Interviewer: The target is the Tat (twin-arginine translocation) pathway signal sequence from Spirosoma endophyticum: MTEYNLNKLTRRKLINLAFTSAAFLAEVTQPAFKLELYYFEGHFIEVSYRKKKPVNEAVHWQICTVNHFPDSPDNTNYLTIYLTQITLPMGKMKN

The starting nanobody, numbered sequentially, is: QVQLVESGGGLVQAGGSLRLSCAASRRIDNLEGMAWFRQAPGKEREFVAKIGIEGDKTTYGDSVKGRFTISRDNAEYLVYLQMDSLKPEDTAVYYCAARVLIEEDDNYYVHIYWGQGTQVTVSS

Designer: Every structure and outcome here is a computed prediction, with no binding measured.

Interviewer: The binder's CDR1 residue Gly33 has no steady target contact. After Gly33→Tyr, how well does it bind?

Designer: Probably far less well, with no reliable pose. The ring may not fit these surroundings.

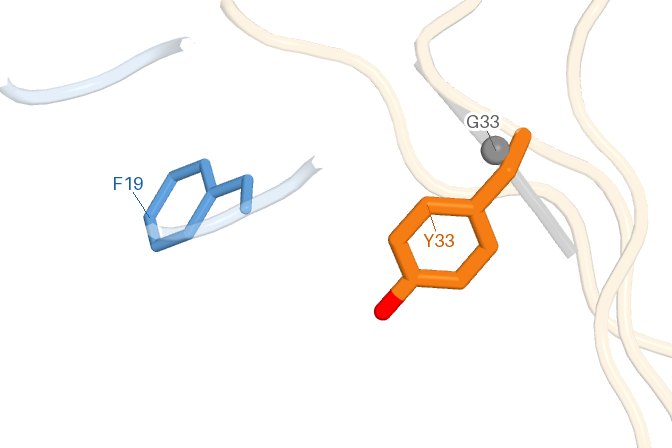
Gly33→Tyr near target Phe19, with old side chains gray, new ones orange and target residues blue. Here and below, any dashes link polar atoms that lie close in one sampled model; the text goes by what most predictions agree on, which may be fewer bonds.

Interviewer: Binder Glu32 and Leu101 touch target Phe19. In CDR3, Tyr108 meets target Arg11, Arg12, Ile15 and Ile63, and Val110 meets Phe19, Tyr49 and Ile63. Does Glu32→Gln/Leu101→Ile/Tyr108→Ser/Val110→Ile hold the target more firmly?

Designer: No, far less firmly in the prediction, and its placement is uncertain. Losing the broad ring at 108 is one plausible cause.

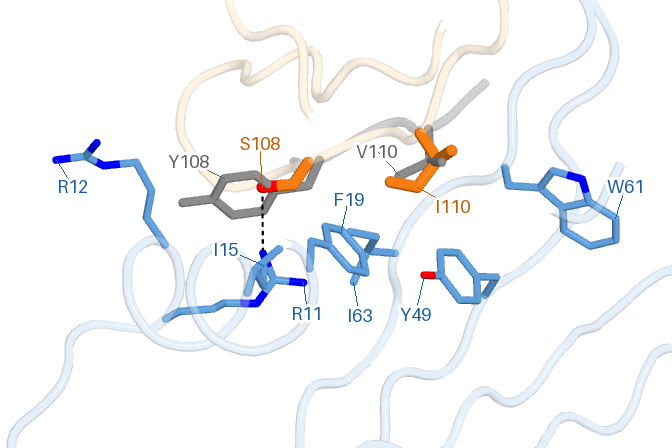
Val110→Ile and Tyr108→Ser with target Arg12, Ile15, Phe19 and Ile63.

Interviewer: Binder Tyr109 rests against target Lys52 and Gln62. Does Tyr109→Ile help or harm?

Designer: It harms predicted binding severely, leaving no dependable pose. A flat ring probably covers this target strand better than a branched chain.

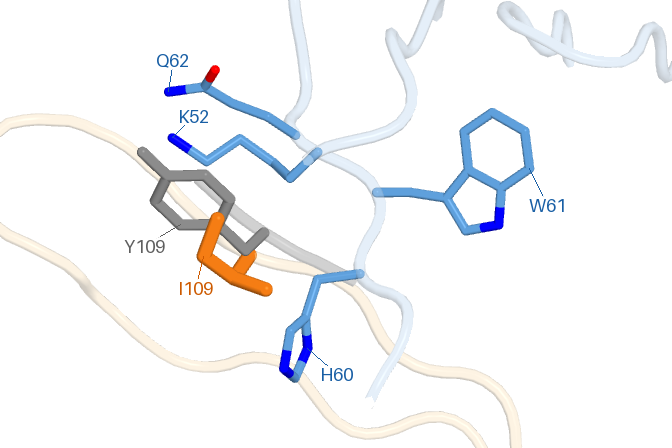
Tyr109→Ile with target Lys52, His60, Trp61 and Gln62.

Interviewer: Binder Glu32 touches target Phe19, and CDR2's Thr59 hydrogen-bonds to the backbone of target Thr20 and Ser21. True or false: Glu32→Val/Thr59→Gly weakens binding.

Designer: True, it is predicted to be much weaker. Valine reaches target Phe19 and Thr20, but glycine makes no steady contact and the pose shifts. Threonine's lost hydrogen bonds may have anchored it.

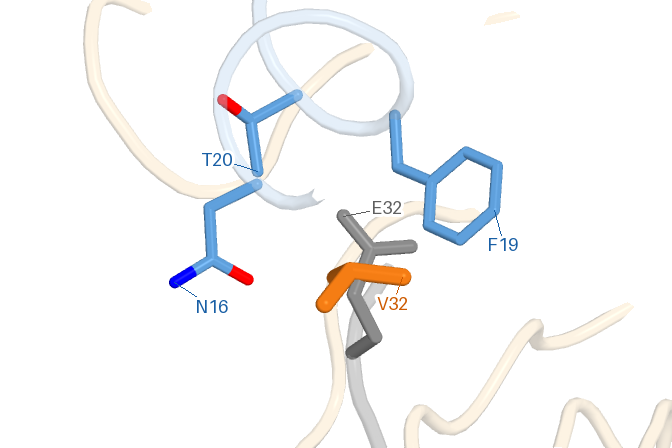
Glu32→Val with target Asn16, Phe19 and Thr20.

Interviewer: Binder Gly52 lacks steady contact, Leu101 touches target Phe19, Tyr108 lies against the target's helix and Ile63, and His111 meets target Ala58 and His60. How does Gly52→Val/Leu101→Phe/Tyr108→Phe/His111→Asp bind?

Designer: Probably better, making it the best design so far and the base for further mutations. In a shifted pose, Val52 grazes target Phe19 and Thr20, Phe101 spans Ile15 and Phe19, Phe108 keeps tyrosine's contacts, and Asp111 hydrogen-bonds to His60. Fuller hydrophobic coverage and that bond may both contribute.

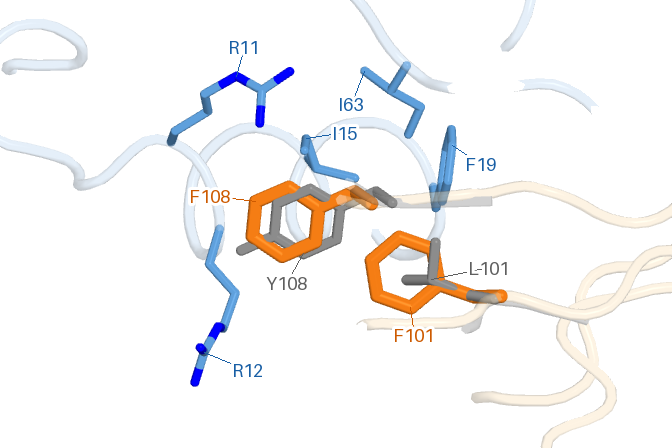
Tyr108→Phe and Leu101→Phe with target Arg12, Ile15, Phe19 and Ile63.

Interviewer: Binder Asp111 now bonds to target His60. Does Asp111→Met give a firmer hold than the best design so far?

Designer: No, a far looser one is expected. Methionine touches target Ala58 and His60 without the hydrogen bond, suggesting that this polar pairing matters.

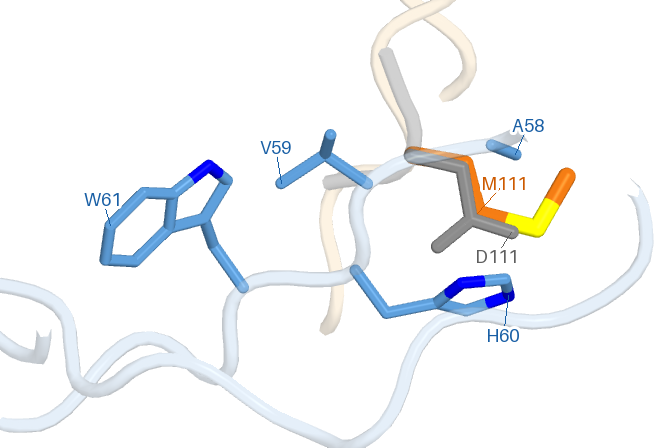
Asp111→Met with target Ala58, Val59, His60 and Trp61.

Interviewer: Binder Val52 grazes target Phe19 and Thr20, Lys57 bonds to target Ser21's backbone, and Phe108 and Val110 both touch target Ile63. Does Val52→Asp/Lys57→Arg/Phe108→Tyr/Val110→Leu help or harm?

Designer: It does great harm in the model, which finds no convincing pose. Charge near target Phe19 or crowding at 110 could be responsible.

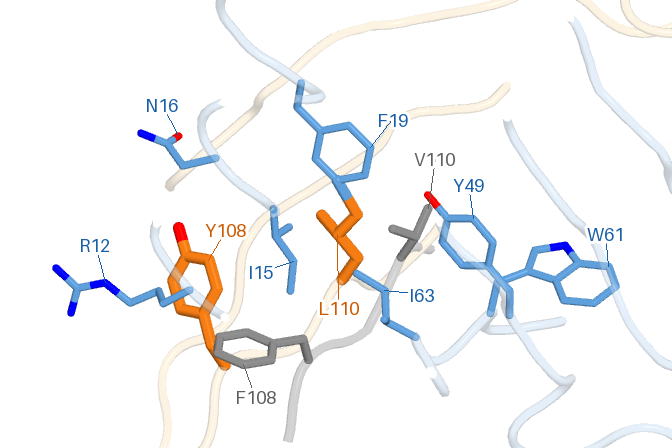
Phe108→Tyr and Val110→Leu with target Ile15, Phe19, Tyr49 and Ile63.

Interviewer: Binder Glu54 touches target Thr20, Glu104 has no steady partner, Phe108 covers target Arg12, and Asp111 bonds to target His60. True or false: Glu54→Asp/Glu104→Ile/Phe108→Tyr/Asp111→His weakens binding.

Designer: True, and the predicted drop is large. The pose shifts, and neither Asp54 nor Ile104 holds a contact. Tyr108 gains a hydrogen bond to target Arg12, but His111 loses the one to His60, which may matter more.

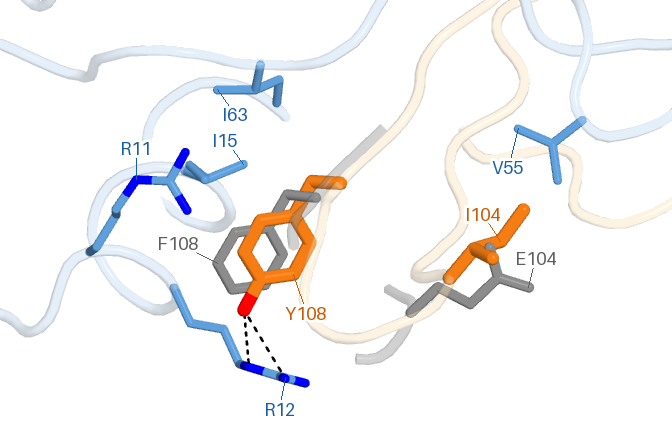
Phe108→Tyr and Glu104→Ile with target Arg12, Ile15, Val55 and Ile63.

Interviewer: Binder Glu103 forms a salt bridge with target Arg12, and Tyr109 covers target His60, Trp61 and Gln62. How does Glu103→Met/Tyr109→Thr bind?

Designer: Probably much less well. Methionine touches target Arg12 without pairing charges, and threonine misses Trp61. Since isoleucine alone also fares badly at 109, I suspect the missing ring.

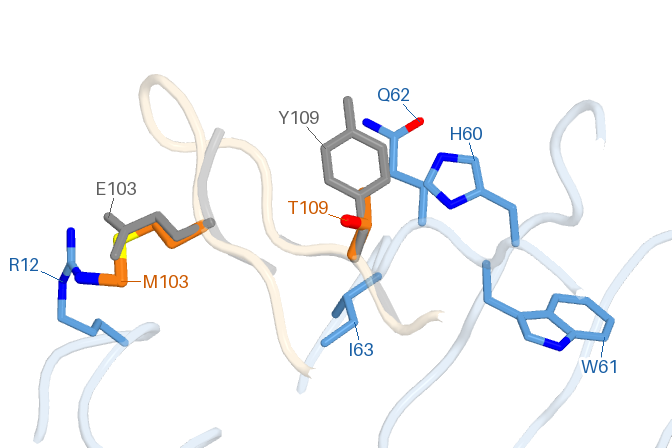
Tyr109→Thr and Glu103→Met with target Arg12, His60, Trp61 and Gln62.

Interviewer: Binder Lys50 brushes target Phe24 and Tyr38, Glu103 pairs with target Arg12, and the rings at 108 and 109 cover the target's helix and strand. Does Lys50→Tyr/Glu103→Thr/Phe108→Leu/Tyr109→Lys bind more firmly?

Designer: No, far less firmly by prediction, with no trustworthy placement. Removing both rings may strip away too much contact surface.

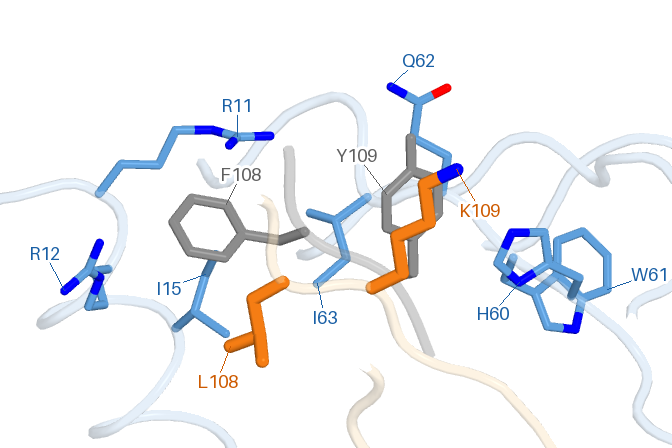
Phe108→Leu and Tyr109→Lys overlaid on the earlier pose, with target Arg12, Ile15, Trp61 and Gln62.

Interviewer: Binder Ile112 touches target Trp61 and shares a backbone hydrogen bond with target Val59. Does Ile112→Asp help or harm?

Designer: It helps predicted binding, giving a new best design so far. Aspartate gives up the Trp61 contact but keeps the backbone bond, and framework Arg45 regains a salt bridge with target Glu27. A negative charge may suit nearby target Lys34.

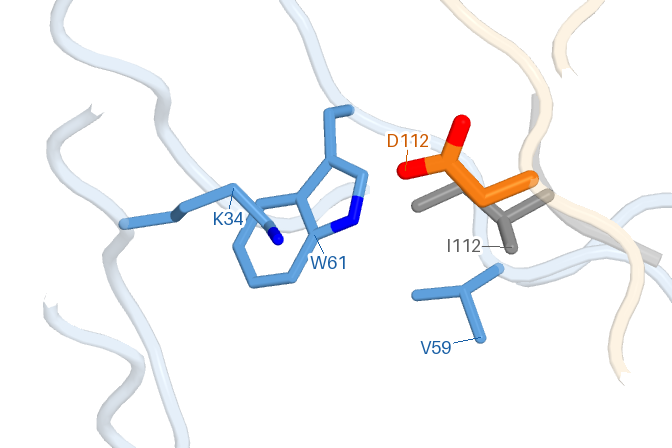
Ile112→Asp with target Lys34, Val59 and Trp61.

Interviewer: Binder Val110 touches target Phe19, Tyr49 and Trp61, and Asp112 bonds to target Val59's backbone. True or false: Val110→Glu/Asp112→Thr weakens binding.

Designer: True, drastically in the prediction, and no clear pose emerges. Burying a charge among three aromatic rings is probably costly, though the mutation at 112 may contribute.

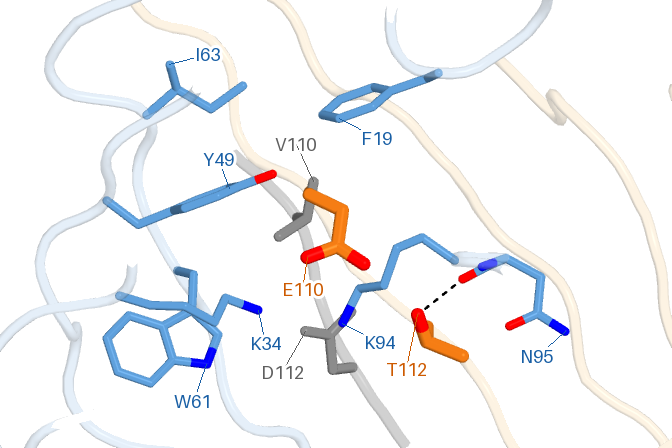
Val110→Glu and Asp112→Thr with target Phe19, Lys34, Tyr49 and Trp61.

Interviewer: Binder Gly33 still lacks steady contact, and Tyr109 covers target His60, Trp61 and Gln62. How does Gly33→Tyr/Tyr109→Phe bind?

Designer: Probably better, and it becomes the best design so far. Tyr33 reaches target Phe19, Phe109 keeps the strand contacts, and binder Lys50 bonds to the backbone of target Ala18 and Ala22. Gly33→Tyr scores poorly in the starting design, so its effect seems to depend on the accompanying mutations.

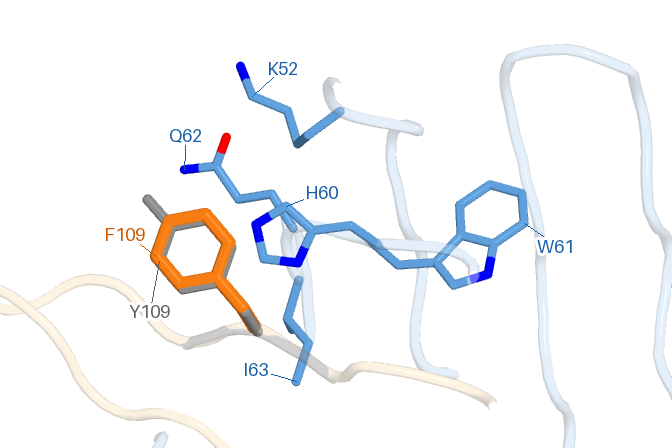
Tyr109→Phe with target His60, Trp61 and Gln62.

Interviewer: Binder Phe101 spans target Ile15 and Phe19, while Phe109 lies along the strand. Does Phe101→Trp/Phe109→Ser hold the target more firmly?

Designer: No, less firmly, the model suggests. Tryptophan adds target Arg12 and Asn16, but serine only skims the strand. Wider helix coverage apparently cannot make up for that.

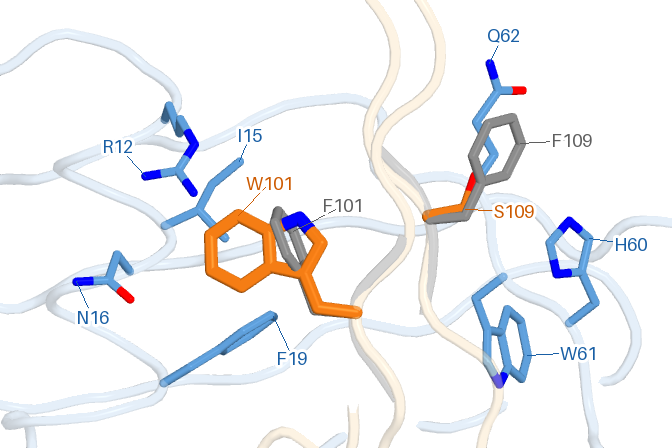
Phe101→Trp and Phe109→Ser with target Ile15, Phe19, Trp61 and Gln62.

Interviewer: Binder Val52 touches target Thr20, Phe108 and Phe109 cover the helix and strand, and Asp112 now forms a salt bridge with target Lys34. Does Val52→Leu/Phe108→Leu/Phe109→Tyr/Asp112→Gly help or harm?

Designer: It harms computed binding badly, leaving the pose unresolved. Losing the ring at 108 and the charge at 112 are both plausible causes.

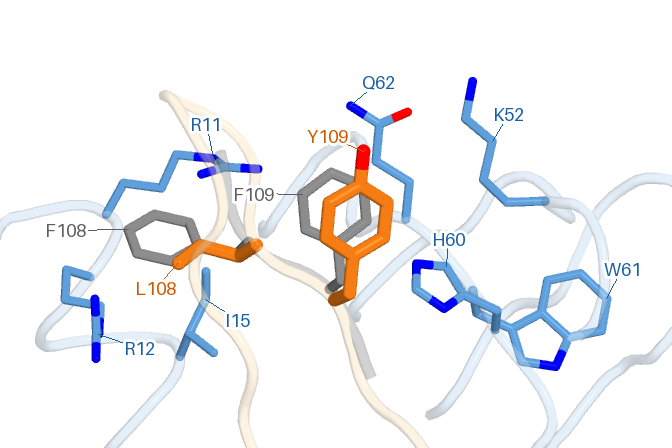
Phe108→Leu and Phe109→Tyr with target Arg12, Ile15, Trp61 and Gln62.

Interviewer: Binder Tyr33 touches target Phe19, and Phe108 meets target Arg11, Arg12, Ile15 and Ile63. True or false: Tyr33→Met/Phe108→Ile weakens binding.

Designer: True, it is expected to be far weaker. Methionine still touches Phe19, but isoleucine keeps only Ile63. It seems too short to bridge strand and helix.

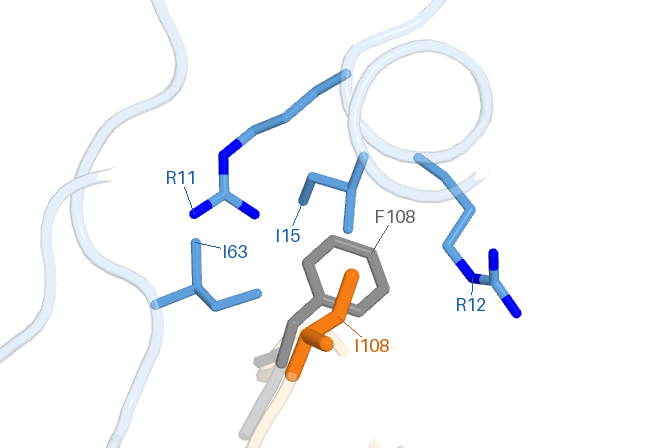
Phe108→Ile with target Arg11, Arg12, Ile15 and Ile63.

Interviewer: Binder Lys57 bonds to target Ser21, Asn107 grazes target Gln62, and Phe108 and Phe109 cover the helix and strand. How does Lys57→Ala/Asn107→Glu/Phe108→Tyr/Phe109→Tyr bind?

Designer: Probably about as well, so it is not carried forward. Alanine loses the Ser21 bond, glutamate gains one to Gln62, and both tyrosines keep the rings' contacts. Either aromatic seems acceptable here.

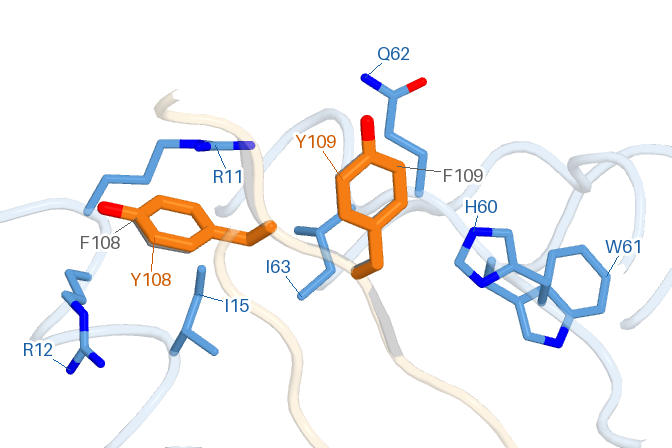
Phe108→Tyr and Phe109→Tyr with target Arg12, Ile15, Trp61 and Gln62.

Interviewer: Binder Tyr33 touches target Phe19, and Tyr113 rests on target Glu57 and Ala58. Does Tyr33→Trp/Tyr113→Glu bind more firmly?

Designer: No, much less firmly in the model. Tryptophan hardly meets Phe19, and glutamate has no steady contact, perhaps being repelled by target Glu57.

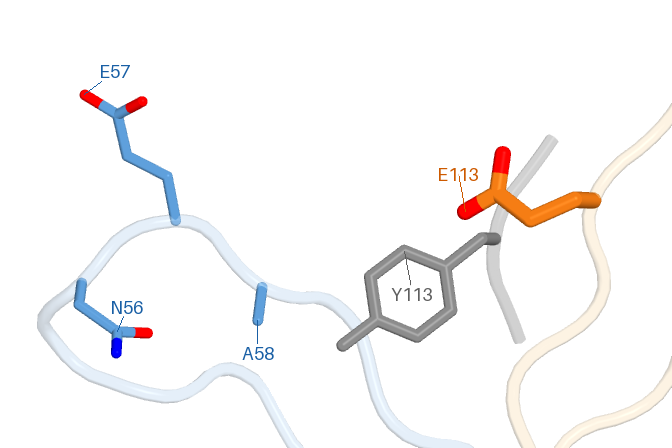
Tyr113→Glu with target Asn56, Glu57 and Ala58.

Interviewer: Binder Glu32 touches target Phe19, and Glu103 pairs with target Arg12. Does Glu32→Ile/Glu103→Gln help or harm?

Designer: Neither, really, in the prediction, so the best design so far stands. Isoleucine touches Phe19 and target Thr20, and glutamine hydrogen-bonds to Arg12, suggesting that the salt bridge is replaceable.

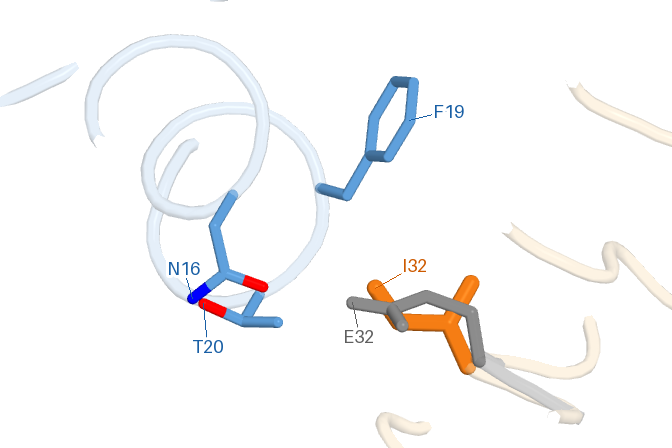
Glu32→Ile with target Asn16, Phe19 and Thr20.

Interviewer: Which design is best overall?

Designer: The one carrying Gly33→Tyr/Gly52→Val/Leu101→Phe/Tyr108→Phe/Tyr109→Phe/His111→Asp/Ile112→Asp. It has a confidently modelled interface and is predicted to bind far better than the start: QVQLVESGGGLVQAGGSLRLSCAASRRIDNLEYMAWFRQAPGKEREFVAKIVIEGDKTTYGDSVKGRFTISRDNAEYLVYLQMDSLKPEDTAVYYCAARVFIEEDDNFFVDDYWGQGTQVTVSS

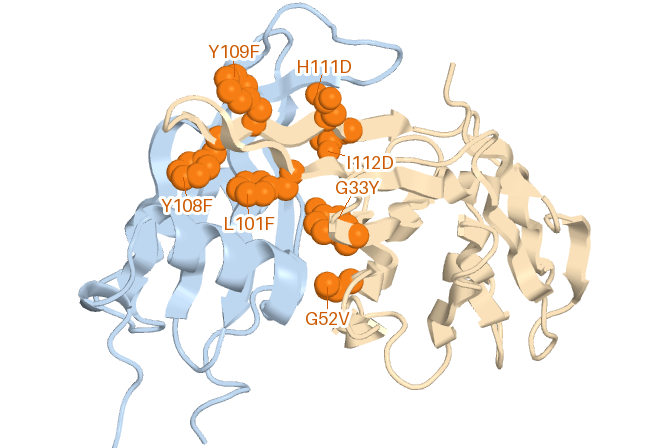
The final complex, target pale blue and binder pale orange, with side chains that differ from the start as orange spheres.

Interviewer: What does this target want from a binder?

Designer: The predictions favor a CDR3 that runs along the target's strand, making backbone hydrogen bonds from binder 108, 110 and 112 to target Ile63, Trp61 and Val59. They favor phenylalanine or tyrosine at 108, to reach the helix, and at 109, to cover target His60 through Gln62. Around target Phe19, the best design places binder Tyr33, Phe101 and a compact Val110.

On the polar side, they favor aspartate at 111 for target His60, aspartate at 112 near target Lys34, and a hydrogen-bonding side chain at 103 for target Arg12.

Avoid non-aromatic residues at 108 and 109, and methionine at 111. Replacing Val110, shrinking Thr59 to glycine or putting an acid at 113 also looks risky, though those mutations appear only in combination with others.